# Mutational analysis of a nanobody designed against a four helix bundle protein

The target is a four helix bundle protein from Bacteroidota.

Target sequence: MKTYRDLIAWQMSMVLVTMVYDVSRNFPKDEVYGLTNQMRRATVSIPSNIAEGFERNSKAELIRFSQIAMGSIFELQTQVEIGRNLMFIDDEVFQRLYEQTREVERILSAFIKSQKD

Starting nanobody (VHH), numbered sequentially along the chain: QVQLVETGGGLVQPGGSLRLSCAASGFTFSDYHMGWARQVPGKGLEWVSYILYVGKANYQSSVKGRFTISRDNAKSTVYLQMNSLKPEDTAVYYCARISSSAQYLGQLSDLDYWGQGTQVTVSS

Here is the predicted structure of the unmutated complex.
Amino acid sequence: MKTYRDLIAWQMSMVLVTMVYDVSRNFPKDEVYGLTNQMRRATVSIPSNIAEGFERNSKAELIRFSQIAMGSIFELQTQVEIGRNLMFIDDEVFQRLYEQTREVERILSAFIKSQKD
Amino acid sequence: QVQLVETGGGLVQPGGSLRLSCAASGFTFSDYHMGWARQVPGKGLEWVSYILYVGKANYQSSVKGRFTISRDNAKSTVYLQMNSLKPEDTAVYYCARISSSAQYLGQLSDLDYWGQGTQVTVSS
């Protein structure tokens, strides 16, 4: 029997969470309730919504929660660019982190599409 | 041409250890999740362990804590360190590549290329 842990989208989004925490660990302390908090909330929301949608045991709910997770991916992508533009994230780290968000986006988008057929 | 070649199998006593290696060629190894499956005598194929291209490992419950999957992208190689081996671990072990279209782990149907297999026999 499959669980949400078997979803590659969930597994890869969990890897993304770790990256965001690692990258944001060195942000300025006055961002603790600002960009640091915002990025960590957005990234945690991604696997959380994937798991919740899967456990609802309904195709419609799975699609709905997966689309909520997609929204959190786009929010995180914006915040990662803000972090680069503010010089909190150097270009090399930005490229790796941003590409990881794109990978999760591609995986989840393909998953949603497969459920609508 | 995608090739996966397993080595390291053999005969070992219960409680012993073996390390399997899988040399990969014919594709961009660092882009793919990889895994190990096994054919147990009298039973079908079952998954053993998977490793995401970023290095995150996953294990079947019966081997967790005893087996360790790892990868070396520079050598295009996947490893399976098998400790505390039991007679029930006797099987032909296959290295396999997880299809880029896979959406789930633990789906044998998502393994698109397989090695020839290496025999592991755990017996006194």
């Amino acid at each position: 029997m499959k669980t949400y842990r078997d979803l590659i989208a969930w597994q890869m989004s969990m890897v993304l969470v770790t990256m965001v925490y690692d990258v944001s660990r060195n942000f300025p302390k006055d961002e603790v309730y600002g960009l640091t908090n915002q990025m960590r909330r957005a990234t945690v929301s991604i696997p959380s919504n994937i798991a919740e949608g899967f456990e609802r045991n309904s195709k419609a709910e799975l699609i709905r929660f997966s689309q909520i997770a997609m929204g959190s991916i786009f929010e995180l992508q914006t915040q990662v660019e803000i972090g680069r533009n503010l010089m909190f994230i150097d270009d090399e780290v930005f490229q790796r982190l941003y590409e990881q968000t794109r990978e999760v986006e591609r995986i989840l988008s393909a998953f949603i599409k497969s459920q609508k057929d | 041409q995608v090739q996966l070649v397993e080595t390291g199998g053999g005969l070992v006593q219960p409680g012993g250890s073996l390390r399997l290696s899988c040399a990969a060629s014919g594709f961009t190894f660092s882009d793919y999740h990889m895994g190990w499956a096994r054919q147990v005598p009298g039973k079908g194929l079952e998954w053993v362990s998977y490793i995401l291209y970023v290095g995150k490992a996953n294990y079947q419950s019966s081997v967790k804590g005893r087996f360790t999957i790892s990868r070396d992208n520079a050598k295009s190689t996947v490893y399976l360190q098998m400790n505390s081996l039991k007679p029930e671990d006797t099987a032909v072990y296959y290295c396999a590549r997880i299809s880029s279209s896979a959406q789930y782990l633990g789906q044998l149907s998502d393994l698109d290329y397989w090695g020839q297999g290496t025999q592991v026999t755990v017996s006194s």

All structures and changes in binding described here are computational predictions, and none has been confirmed by measurement.

## 1. N58S

Introduced into this binder, N58S is predicted to be a neutral change for binding. In the starting design, N58 of the binder's CDR2 forms a hydrogen bond with Q11 on a target helix. The shorter serine makes no lasting contact with the target, so this bond appears to be dispensable. The starting design remains the parent sequence, the best design so far and the one from which the next mutant is made.

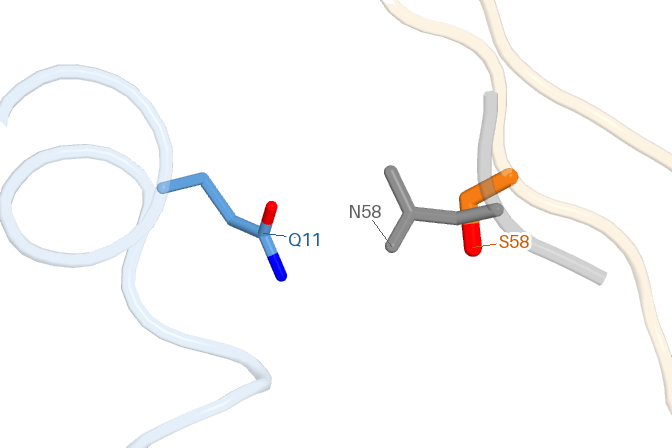
N58S is shown beside target Q11, with the old side chain in gray, the new one in orange and the target in blue, as in the other close-ups. Each close-up shows one of several predicted models, with close polar atoms joined by dashes; the description keeps to bonds found in a majority of the models.

## 2. K56N

For K56N, the prediction is no real difference in binding. K56, also in CDR2, forms a hydrogen bond with target Q11 and rests against target V15. Asparagine has less reach and only grazes these residues. A smaller polar side chain thus seems acceptable here, even at the cost of some contact. The parent sequence keeps its lysine.

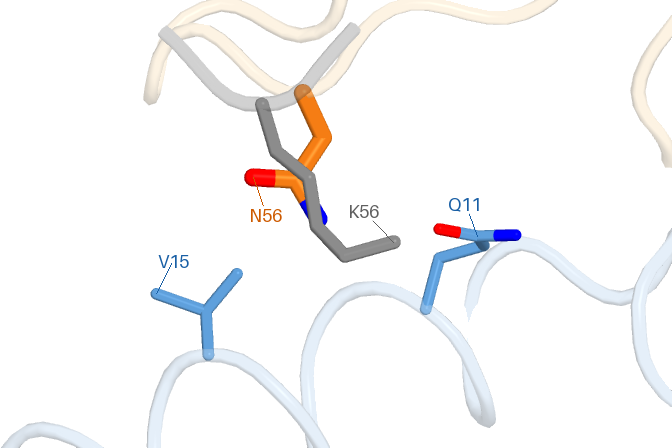
K56N is shown with target residues Q11 and V15.

## 3. A102L and Y104F

Introducing A102L and Y104F together is expected to lower binding to the target sharply. Both positions lie in CDR3. In the parent sequence, A102 only brushes target I8, whereas Y104 nestles among target K2, D6, L7, F54 and F111.

The double mutant cannot be placed on the target with confidence, so there are no new contacts to interpret. Leucine may be too bulky for the space around alanine, or the tyrosine hydroxyl may matter in a partly polar site, but the two effects cannot be separated. Neither mutation is retained.

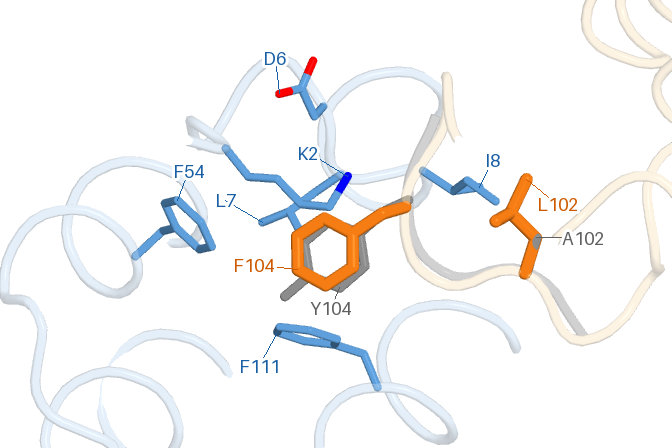
A102L and Y104F are shown with target residues K2, D6, L7, I8, F54 and F111.

## 4. Y53F

Y53F probably makes no difference to binding, according to the prediction. The CDR2 tyrosine lies against target M12 and E103, and phenylalanine does the same. Nearby, binder K56 gains a close contact with target Q11. The ring appears to supply what this position contributes, with little help from the hydroxyl. The parent sequence is unchanged.

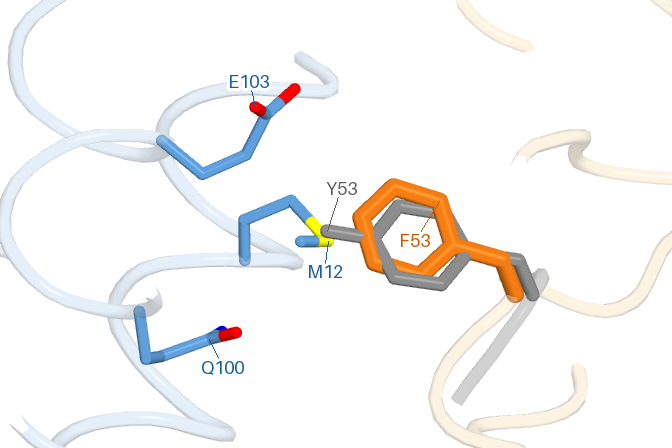
Y53F is shown with target residues M12, Q100 and E103.

## 5. Q103H

The Q103H mutant is classified by the computation as affinity-enhancing. Binder Q103, in CDR3, makes a backbone-to-backbone hydrogen bond with target I8, touches target F111 and forms a hydrogen bond with target S114. Histidine preserves the backbone bond and settles against target A110, F111 and S114.

The flat imidazole ring plausibly covers this patch of helix better than a flexible amide does, while remaining polar enough to sit beside a serine. Q103H is carried into the parent sequence.

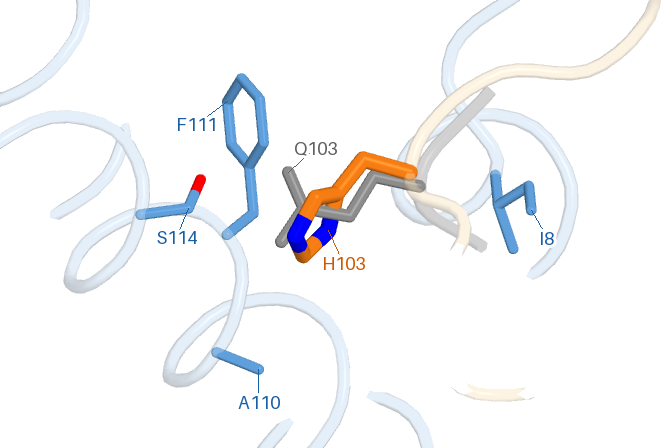
Q103H is shown with target residues I8, A110, F111 and S114.

## 6. Q107Y

The next change to the binder is Q107Y, and the predicted outcome is a decline in binding. Q107, in CDR3, has only a marginal contact with target K2. Tyrosine lies along that residue and forms a hydrogen bond to its backbone, but the bond between binder N58 and target Q11 disappears.

These contacts do not readily explain the decline, since N58S loses the same bond without penalty. One possibility is that accommodating the large ring shifts the binder as a whole. The mutation is discarded.

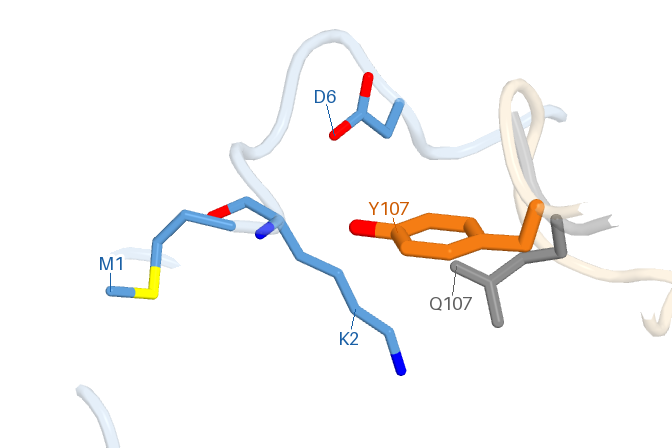
Q107Y is shown with target residues M1, K2 and D6.

## 7. K56F

Placed in the parent sequence, K56F is a setback for modelled binding. Lysine lies across target Q11 and V15 and donates a hydrogen bond to Q11. Phenylalanine touches both residues but cannot form the bond.

Because K56N also gives up that bond and is tolerated, its loss alone is an unlikely cause. A rigid, nonpolar ring may instead be a poor neighbour for the glutamine amide. K56 stays.

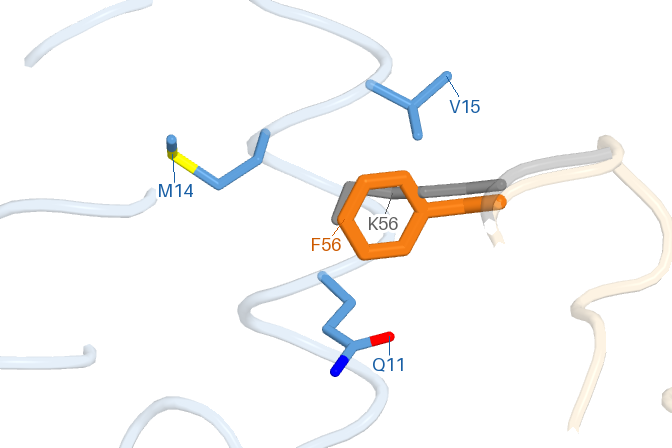
K56F is shown with target residues Q11, M14 and V15.

## 8. Y53F in the Q103H background

When Y53F is made again, now alongside H103, the computed call is no difference. In this parent sequence, Y53 contacts target M12 and E103 and also forms a hydrogen bond with the glutamate. Phenylalanine loses the bond while keeping both neighbours, which strengthens the inference that surface contact matters more here than the hydroxyl. The mutation is not adopted.

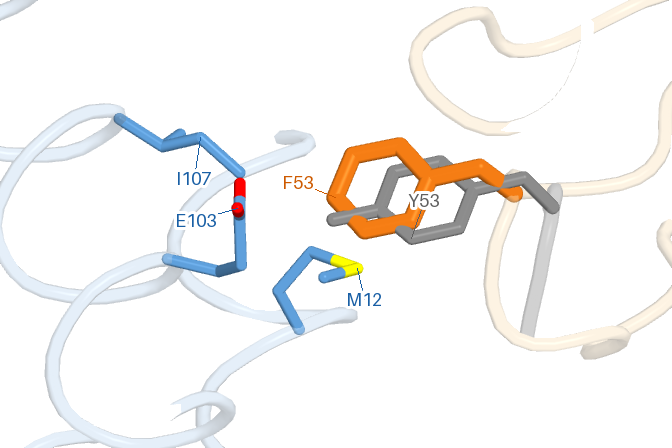
Y53F is shown with target residues M12, E103 and I107.

## 9. L52Q and K56P

Introducing L52Q and K56P is predicted to weaken binding severely. In the parent sequence, these CDR2 residues share one stretch of target helix: L52 covers Q11 and M12, while K56 touches Q11 and V15 and forms a hydrogen bond with Q11. No reliable bound arrangement emerges for the mutant.

Glutamine would put a polar group against the target methionine, and proline, which restricts the backbone and lacks an amide hydrogen, could distort CDR2. Either or both may be responsible, and the pair is rejected.

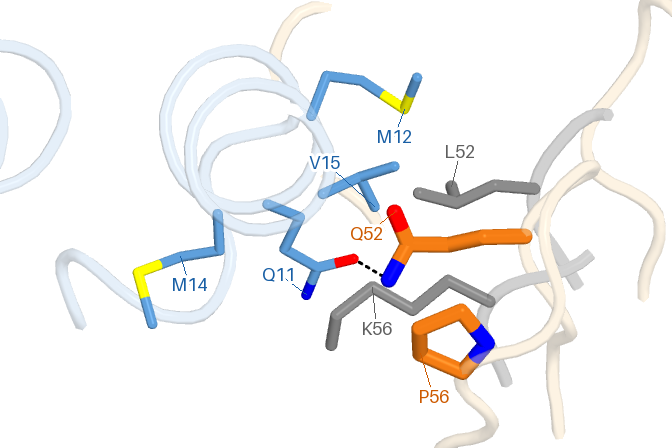
L52Q and K56P are shown with target residues Q11, M12, M14 and V15.

## 10. N58D and G106K

Together, N58D and G106K probably improve binding, on the computed evidence. In CDR2, D58 gives up the hydrogen bond that asparagine makes with target Q11 and has no persistent partner on the target. In CDR3, where G106 makes no stable contact, the new lysine forms a salt bridge with target D6.

The charge pair is an attractive explanation, particularly as the neighbouring binder residue L105 already holds target D6 through a backbone hydrogen bond. Neither mutation is tested alone, however, so the gain belongs to the pair. Both enter the parent sequence.

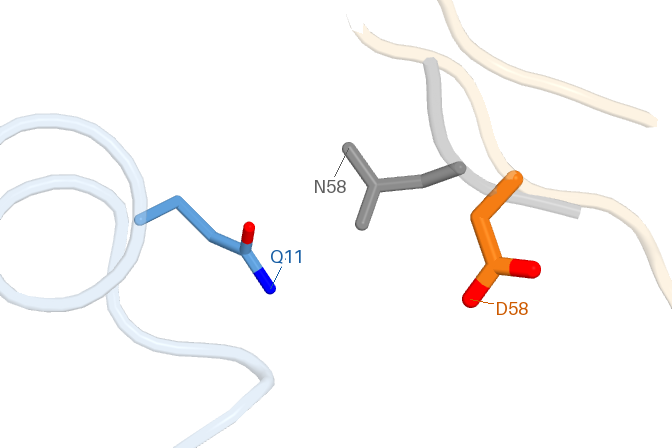
N58D is shown with target residue Q11.

## 11. Y104R

The Y104R mutant is predicted to be affinity-reducing. Tyrosine spans target K2, D6, L7, F54 and F111, whereas arginine retains only K2 and brings its positive charge close to that lysine. Elsewhere in CDR3, H103 loses a hydrogen bond to target S114, and Q107 loses its contact with target K2.

Charge repulsion and the removal of an aromatic ring from hydrophobic neighbours probably both contribute, and the disturbance seems to spread along the loop. Y104 is kept.

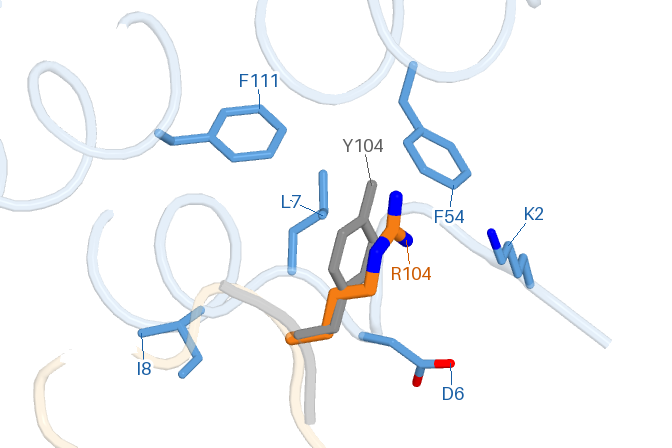
Y104R is shown with target residues K2, D6, L7, I8, F54 and F111.

## 12. Q107V

The binder next receives Q107V, and the expected outcome is no appreciable change in binding. In the current parent sequence, Q107 leans on target K2, which the shorter valine scarcely reaches. Binder V54 also slips away from target M12. Close contact from position 107 therefore appears unnecessary, in keeping with the failure of tyrosine to help there. The parent sequence retains glutamine.

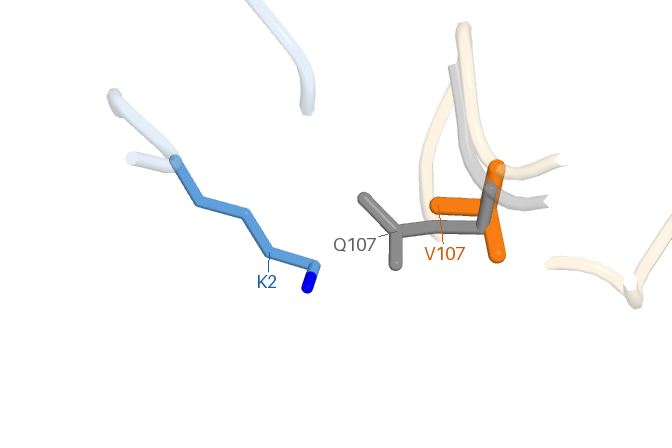
Q107V is shown with target residue K2.

## 13. V54A

Introduced into CDR2, V54A is a predicted setback for binding. Valine bridges target M12 and V15, which lie about one helical turn apart. Alanine reaches only V15, and the adjacent binder residue Y53 no longer rests against target E103.

The branched side chain probably fills a hydrophobic space and helps to position its neighbour. The missing M12 contact is unlikely to be the whole explanation, because it also disappears in the neutral Q107V mutant. V54 is preserved.

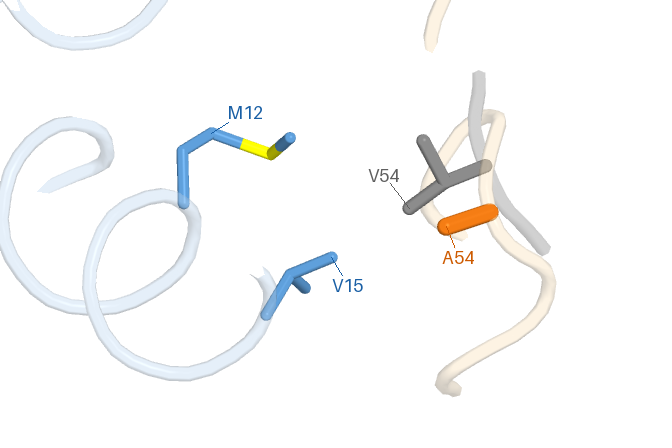
V54A is shown with target residues M12 and V15.

## 14. Y53M

For Y53M, the computed verdict is better binding. Methionine keeps the contacts of tyrosine with target M12 and E103, although it lacks the hydrogen bond to the glutamate. In addition, H33 of the binder's CDR1 now meets target M12.

Y53F has already suggested that the bond is expendable, but also that removing the hydroxyl is not enough to produce a gain. The slimmer, more flexible methionine may fit the surface better and let H33 approach. Y53M joins the parent sequence.

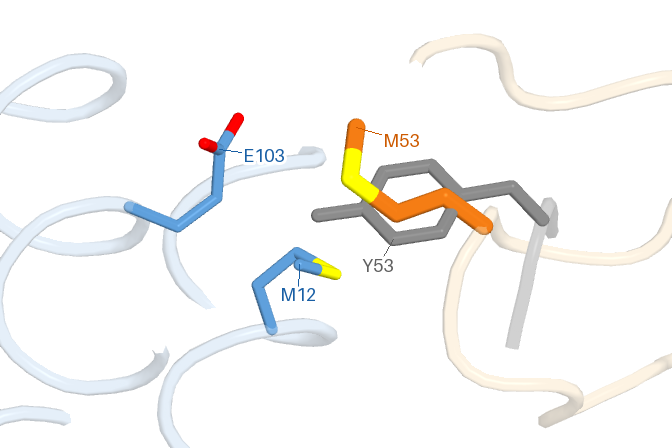
Y53M is shown with target residues M12 and E103.

## 15. K106H

Introducing K106H is expected to lower binding to the target. The salt bridge between binder K106 and target D6 gives way to a hydrogen bond from histidine. Histidine is shorter and mostly uncharged near neutral pH, so it is probably a weaker partner for the carboxylate. This supports a role for positive charge at position 106, though it leaves the contribution of N58D unresolved. The lysine remains.

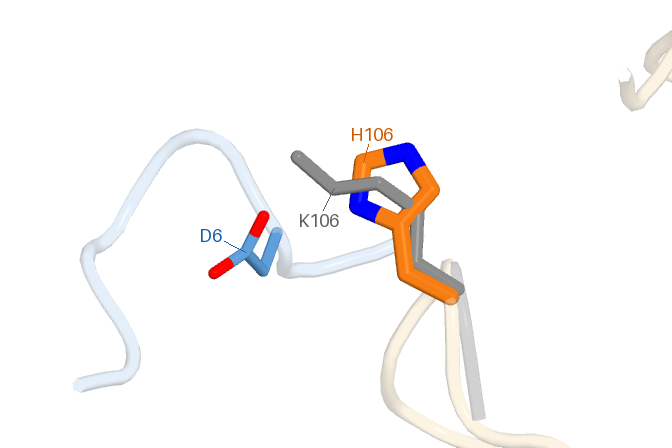
K106H is shown with target residue D6.

## 16. Y104V

With the mutation Y104V, the modelled outcome for binding is a decline. Tyrosine in this parent sequence sits against target K2, D6, L7 and F54, while valine touches only target M1 and D6. Valine is hydrophobic but apparently too short to reach L7 and F54. Since it introduces no charge, the result suggests that the size and shape of the ring matter in their own right. The mutation is not carried forward.

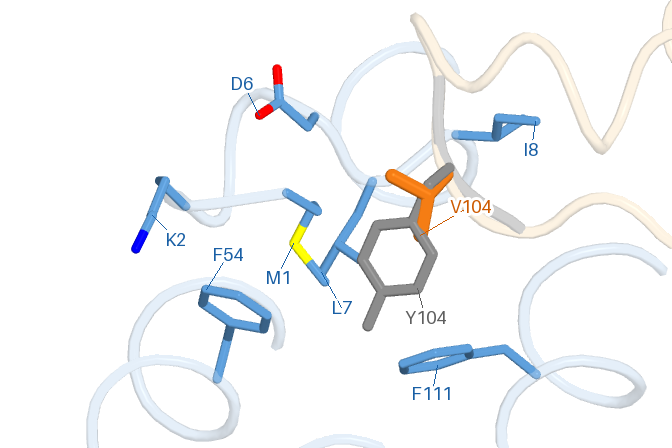
Y104V is shown with target residues M1, K2, D6, L7, I8, F54 and F111.

## The final design and the preferences of the target

The best design overall carries Y53M, N58D, Q103H and G106K. It is predicted to bind far better than the starting nanobody, and its interface is modelled with confidence.

Final sequence: QVQLVETGGGLVQPGGSLRLSCAASGFTFSDYHMGWARQVPGKGLEWVSYILMVGKADYQSSVKGRFTISRDNAKSTVYLQMNSLKPEDTAVYYCARISSSAHYLKQLSDLDYWGQGTQVTVSS

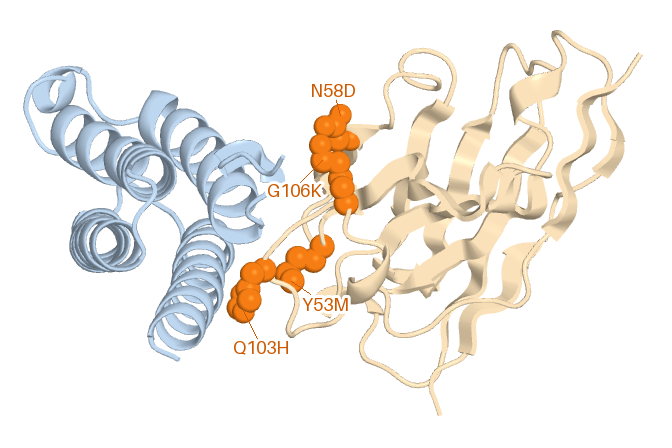
The whole final complex is shown with the target in pale blue, the binder in pale orange and the side chains that differ from the start as orange spheres.

The predictions favor a CDR3 that follows the target's N-terminal segment, with backbone hydrogen bonds from binder H103 to target I8 and from binder L105 to target D6. On this framework, they favor histidine at 103 against target A110, F111 and S114, a large aromatic tyrosine at 104 reaching target L7 and F54, and a positively charged lysine at 106 opposite target D6.

Across the target helix bearing Q11, M12 and V15, they favor a largely hydrophobic CDR2 surface made of L52, a flexible M53 and a branched V54, supported by H33 from CDR1. Binder position 56 is better served by polar lysine or asparagine than by phenylalanine. Hydrogen bonds from binder positions 53 and 58 appear optional.

The changes to avoid, on these predictions, are arginine or valine at binder position 104, alanine at 54, histidine in place of lysine at 106, and bulky aromatic rings at 56 or 107. The largest predicted losses come from A102L with Y104F and from L52Q with K56P, although the responsible mutation within each pair is unknown.